# Side-chain substitutions in a minibinder for StAR-related lipid transfer protein 5

A loop methionine, flanked by valine and lysine, marks the binding site on StAR-related lipid transfer protein 5. Nearby, a second loop presents tyrosine, leucine and proline, then leads into a helix bearing serine and arginine. A 92-residue minibinder meets this surface with helices 2, 3 and 4 and a connecting loop.

Target sequence: MDPALAAQISEAVAEKMLQYRRDESGWKICWEGNGVSVSWRPSVEFPGNLYRGEGIVNGTPEQVWDCVKPLAGTLRDKWDENVKSFEIIESITDTQCVSRTTTPSAVMKLISPRDFVDLVLVKTYEDGTISSNATSVEHLLCPPKPGYVRGFNHPCGCFCGPLPGEPHKTSLVTFFQTDLSGYLPQGVVDSFFPRSMAGFYANLQKAVKKFYG

Starting binder sequence: SEEEEKKEEYAAQILLLILDGLPMKFSSREEAVEFLENVFDNAEDEDNPNVKKFYELLSEVDQEKVDKLIDYIEKNEDEIKEFFEREKKKRQ

All structures are generated computationally, and the effects on binding are predicted from them, not measured. Each step makes substitutions in the template, meaning the best binder so far, and is compared with it.

## 1. Positions 40 and 46

With isoleucine in place of Phe40 and arginine in place of Glu46, the predicted grip on the target loosens. In the template, Phe40 of helix 2 rests against target Met108 and Leu110, while the loop residue Glu46 forms a salt bridge with target Arg114 and a hydrogen bond to the Tyr183 backbone. The variant cannot be placed reliably. Charge repulsion and reduced nonpolar cover are both plausible causes, and the template is kept.

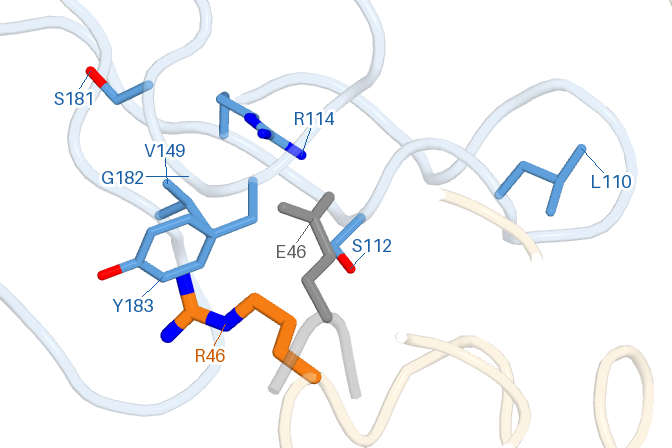
Arginine in place of Glu46 near target Arg114 and Tyr183, with the old side chain gray, the new one orange and target residues blue. Only one of the repeated predictions is pictured each time, with dashes for its possible hydrogen bonds; the description keeps to bonds found in a majority of the models.

## 2. Positions 55 and 58

Should glutamate stand in place of both Tyr55 and Leu58, recognition of the target is expected to deteriorate sharply. On binder helix 3, Tyr55 lies against target Tyr183, Leu184 and Pro185 and hydrogen-bonds to the Leu110 backbone, while Leu58 meets target Val188. No dependable binding mode emerges, perhaps because burying carboxylates against this nonpolar patch is costly. Neither substitution is retained.

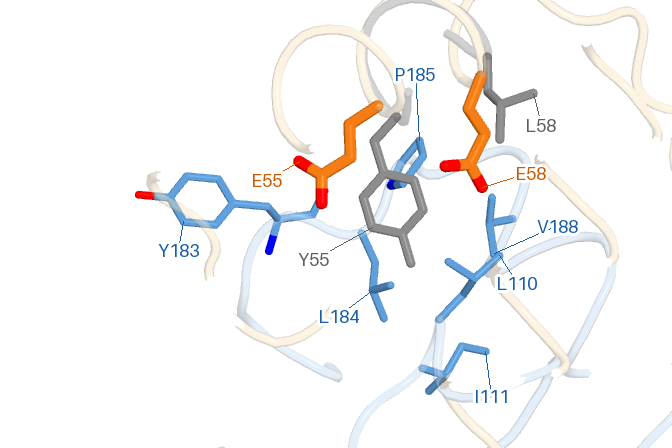
Glutamates in place of Tyr55 and Leu58, overlaid on the template's pose beside target Tyr183, Pro185 and Val188.

## 3. Positions 55 and 66

For the variant with methionine in place of Tyr55 and asparagine in place of Val66, predicted affinity rises. Met55 contacts target Leu110 and Pro185 but lacks tyrosine's hydrogen bond. On helix 4, Asn66 keeps valine's contact with target Gly187 and gives up Val188. Binder Ser59 now reaches target Pro185, and binder Glu46 loses its hydrogen bond to the target backbone. These exchanges do not readily explain the gain. The variant becomes the template.

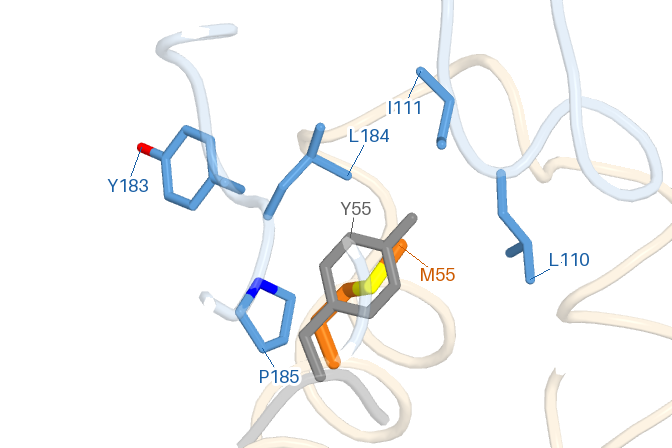
Methionine in place of Tyr55, with target Leu110, Tyr183 and Pro185.

## 4. Positions 46 and 77

Leucine in place of Glu46, with isoleucine in place of Glu77, is predicted to make a much looser binder. In the template, Glu46 leans on target Tyr183, and Glu77 of helix 4 on target Met108. Although both partners offer nonpolar surface, the more hydrophobic variant has no well-defined placement, so the cause stays unclear. The template stands.

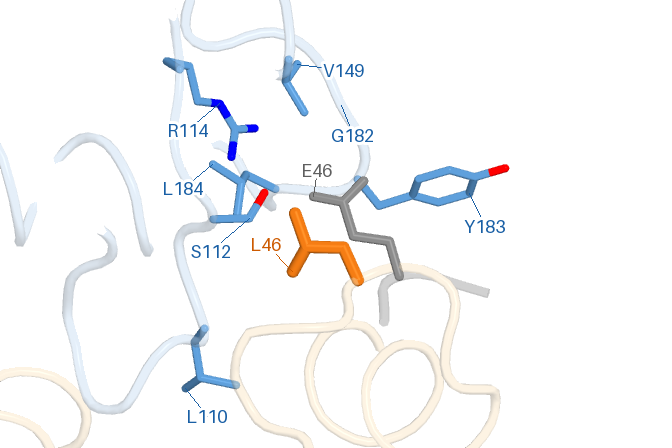
Leucine in place of Glu46, superposed on the template's pose near target Arg114 and Tyr183.

## 5. Positions 23, 55 and 66

This step enters glycine in place of Pro23, tyrosine in place of Met55 and valine in place of Asn66; the computed effect is strongly favorable for binding. Tyr55 regains its hydrogen bond to the backbone of target Leu110 and its contacts with Tyr183 and Leu184, and Val66 again reaches target Val188. Binder Leu58 moves from target Val188 to Pro185, from which binder Ser59 withdraws.

This new template differs from the start only at Gly23, so glycine accounts for its advantage over that design. Neither proline nor glycine at this loop position contacts the target steadily; added backbone freedom may help the helices settle.

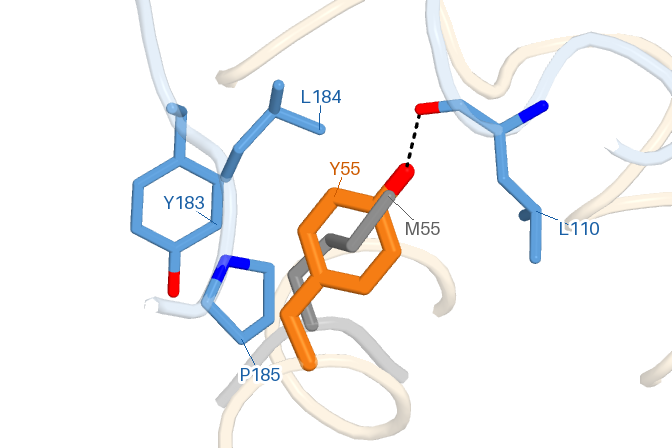
Tyrosine in place of Met55, with target Leu110, Tyr183, Leu184 and Pro185.

## 6. Positions 40, 58 and 77

With tryptophan in place of Phe40, isoleucine in place of Leu58 and phenylalanine in place of Glu77, the modelled grip loosens greatly. The original side chains together cover target Met108, Leu110 and Pro185, whereas the variant's orientation is uncertain. Larger rings may crowd the target methionine, and β-branched isoleucine may suit helix 3 less well. None is carried forward.

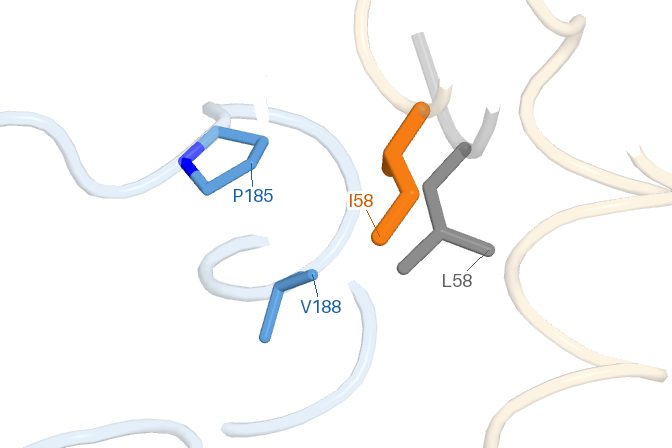
Isoleucine in place of Leu58, beside target Pro185 and Val188.

## 7. Positions 70 and 74

Should glutamate be put in place of Ile70 and leucine in place of Glu74, predicted recognition deteriorates severely. On helix 4, Ile70 sits among target Val107, Val188 and Ser191, and Glu74 touches target Val107 while pairing with Arg195. No trustworthy complex results, plausibly because a charge enters a largely nonpolar site just as a salt bridge is removed. The template is unchanged.

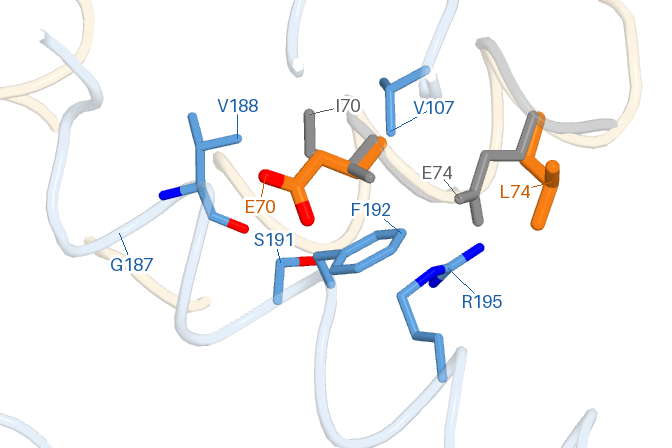
Glutamate in place of Ile70 and leucine in place of Glu74, laid onto the template's pose with target Val107, Val188 and Arg195.

## 8. Positions 59 and 80

For the variant with phenylalanine in place of Ser59 and proline in place of Ile80, computed affinity falls steeply. Ser59 of helix 3 only grazes target Pro185, while Ile80 of helix 4 presses on target Met108. The new contacts cannot be assigned with confidence. Proline, lacking an amide hydrogen, may distort the helix, and the ring may lack room. Both are dropped.

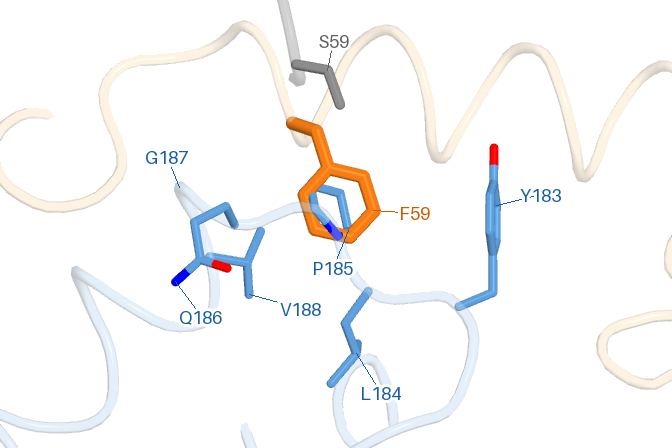
Phenylalanine in place of Ser59, overlaid on the template's pose near target Pro185 and Gln186.

## 9. Positions 39, 46 and 74

Methionine in place of Val39, phenylalanine in place of Glu46 and tryptophan in place of Glu74 are expected to make a far looser binder. Met39 of helix 2 engages target Leu110, which valine only brushes, and Phe46 stays on target Tyr183. Trp74 spreads over target Val107, Phe192, Arg195 and Ser196 but forfeits the salt bridge. The binder shifts, taking Phe54 off target Leu110 and Leu58 off target Pro185. The added packing apparently cannot offset these losses, and the template is kept.

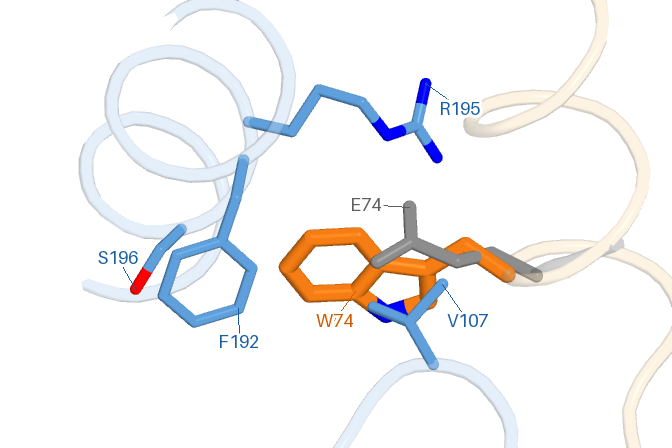
Tryptophan in place of Glu74, with target Val107, Phe192, Arg195 and Ser196.

## 10. Positions 44, 46 and 77

This step enters tryptophan in place of Glu44, glutamine in place of Glu46 and tyrosine in place of Glu77; the predicted effect is highly unfavorable for binding. These glutamates contact target Ser112, Tyr183 and Met108, respectively. The variant finds no convincing fit and is set aside. Extra bulk could be responsible, as could the loss of negative charge near target Arg114.

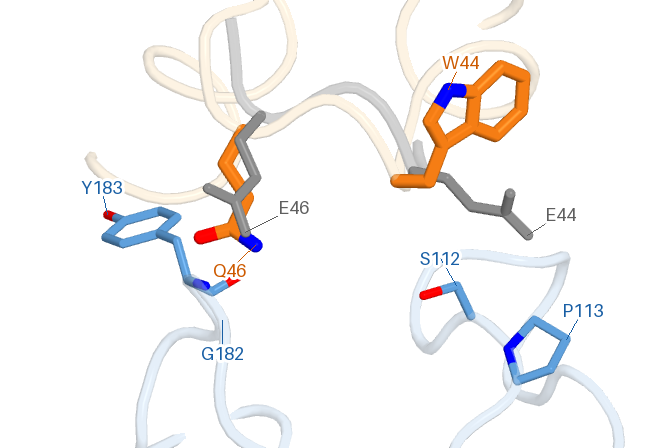
Tryptophan in place of Glu44 and glutamine in place of Glu46, beside target Ser112 and Tyr183.

## 11. Position 43

With isoleucine in place of Ala43, the predicted grip loosens. Either side chain at this loop position contacts target Lys109 and Leu110, and binder Phe84 even gains a contact with target Met108. The contacts therefore do not explain the decline, although a branched residue might strain the loop. Alanine stays.

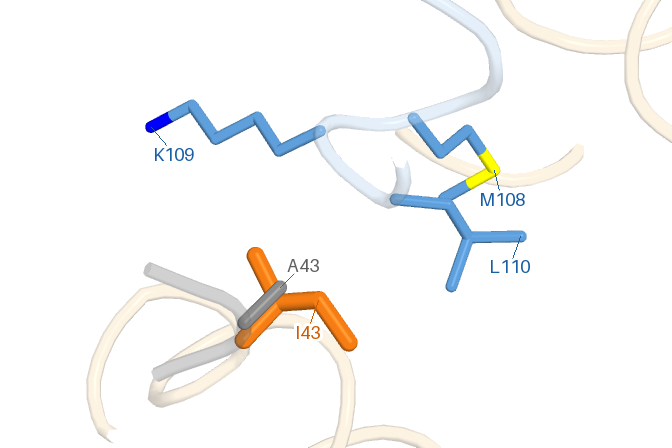
Isoleucine in place of Ala43, with target Met108, Lys109 and Leu110.

## 12. Positions 74 and 77

Should serine stand in place of Glu74 and valine in place of Glu77, recognition is predicted to deteriorate. Val77 preserves the contact with target Met108, but the short Ser74 scarcely reaches target Val107 and loses the salt bridge to Arg195. That loss is a plausible cause, though valine's modest helix propensity may also matter. The template keeps both glutamates.

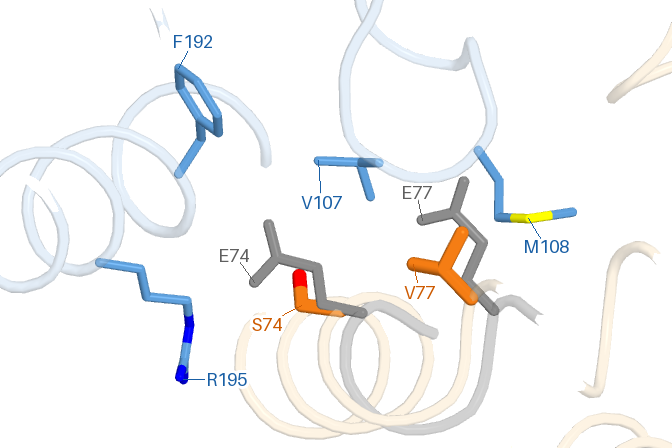
Serine in place of Glu74 and valine in place of Glu77, near target Val107, Met108 and Arg195.

## 13. Positions 39, 58 and 81

For the variant with tyrosine in place of Val39, valine in place of Leu58 and leucine in place of Lys81, modelled affinity falls markedly. Val58 adds target Val188 to the Pro185 contact, and Leu81 remains on target Met108. Binder Glu44 gains target Pro113, and binder Glu46 pairs with target Arg114. However, Tyr39 settles onto target Leu110 while binder Phe40 and Ala43 lose it, suggesting that the ring displaces useful packing. The variant is not adopted.

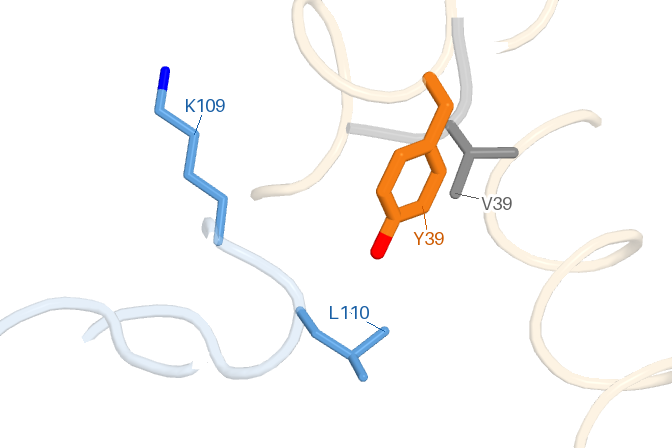
Tyrosine in place of Val39, beside target Lys109 and Leu110.

## 14. Position 81

Glutamate in place of Lys81 is predicted to make a tighter binder. Both side chains lie against target Met108 from helix 4, so the contacts offer no explanation. The charge reversal may suit a target loop that carries Lys109, or stabilize the binder's own lysine-rich terminal helix. Glu81 joins the template.

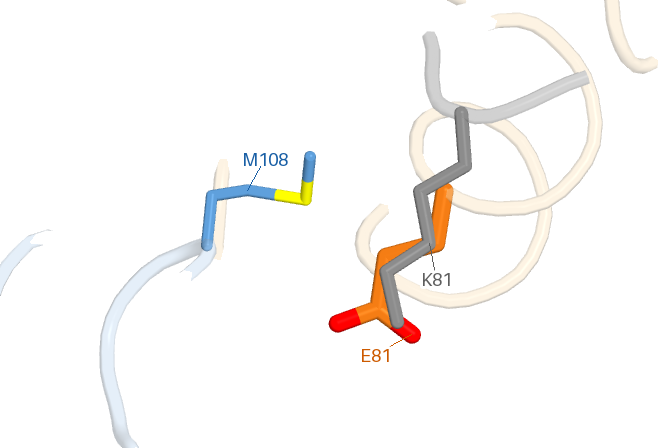
Glutamate in place of Lys81, next to target Met108.

## 15. Positions 54 and 77

This step enters lysine in place of Phe54 and proline in place of Glu77; the expected effect is very unfavorable for binding. In the template, Phe54 of helix 3 covers target Leu110 and Glu77 adjoins target Met108. The variant's position is unresolved. A charge beside the leucine and a proline within helix 4 could each be disruptive, and neither is kept.

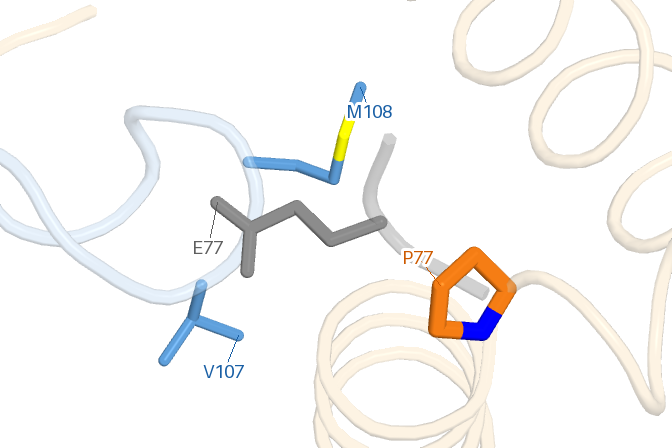
Proline in place of Glu77, superposed on the template's pose with target Val107 and Met108.

## 16. Positions 77, 80 and 84

With arginine in place of Glu77, valine in place of Ile80 and tyrosine in place of Phe84, the computed grip loosens substantially. Arg77 leaves target Met108 for a salt bridge with the target's own Glu81. Val80 still meets the methionine, and Tyr84 engages it more than phenylalanine does. Elsewhere, binder Glu74 gains packing and a backbone hydrogen bond at target Val107, binder Val66 trades target Gly187 for Val188, and binder Glu44 and Val51 lose target Tyr183. The losses seem to outweigh the gains, and the template stands.

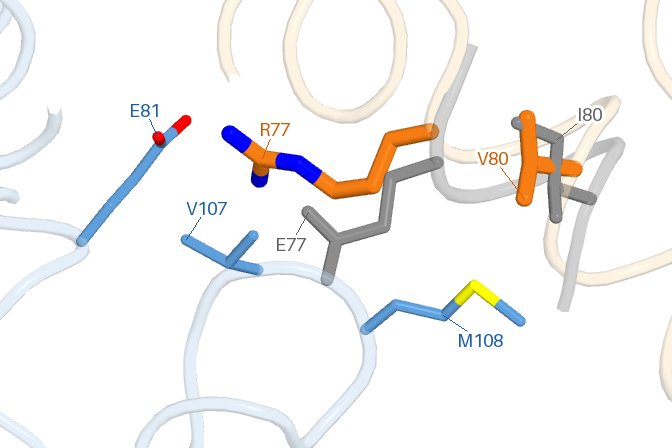
Arginine in place of Glu77 and valine in place of Ile80, with target Glu81, Val107 and Met108.

## 17. Positions 70, 71 and 73

Should helix 4 carry methionine in place of Ile70, glutamate in place of Asp71 and tyrosine in place of Ile73, predicted recognition deteriorates greatly. Met70 keeps isoleucine's partners, but Glu71 loses the salt bridge to target Arg195. Tyr73 hydrogen-bonds to the backbone of target Met108 and gives up Val107, while binder Glu77 and Glu81 come off the methionine. The ring may wedge the helix away, though its effect is not isolated. The template is retained.

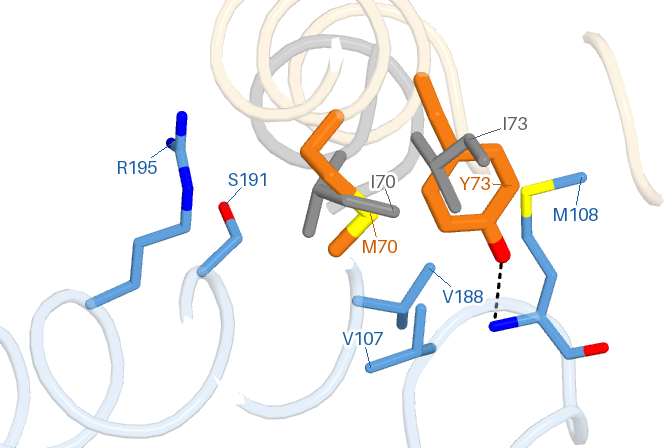
Methionine in place of Ile70 and tyrosine in place of Ile73, near target Val107, Met108 and Val188.

## The resulting design and the target's preferences

The best design is the template from step 14, with glycine in place of Pro23 and glutamate in place of Lys81. It is predicted to bind far better than the start, and its interface is modelled with confidence.

Final binder sequence: SEEEEKKEEYAAQILLLILDGLGMKFSSREEAVEFLENVFDNAEDEDNPNVKKFYELLSEVDQEKVDKLIDYIEKNEDEIEEFFEREKKKRQ

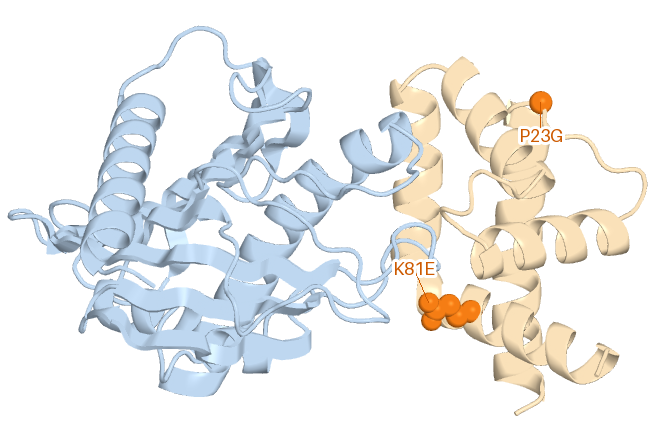
The whole final complex, with the target pale blue, the binder pale orange and side chains that differ from the start as orange spheres.

The predictions favor a nonpolar center with acidic edges, although most substitutions come in groups and individual preferences remain inferences. Binder Phe40, Ile73 and Ile80 surround target Met108; binder Phe40, Phe54 and a small Ala43 cover target Leu110; and binder Ile70 spans target Val107 and Val188. Binder Tyr55 and Leu58 rest on target Pro185, and methionine also serves at position 55 when paired with Asn66.

At the edges of the final model, binder Asp71 and Glu74 pair with target Arg195, binder Glu44 with target Arg114, and binder Asp41 with target Lys109. Binder Gln63 and Asp67 hydrogen-bond to the target's Gly187 backbone and Ser191, respectively. Every variant replacing binder Glu46 or Glu77 fares worse, though neither is replaced alone. Glutamate is preferred to lysine at binder position 81, and glycine to proline at position 23.

The predictions disfavor charges on the nonpolar center, proline within helix 4, removal of the acids facing target Arg195, and added bulk around target Met108 and Leu110, even when that bulk brings new contacts.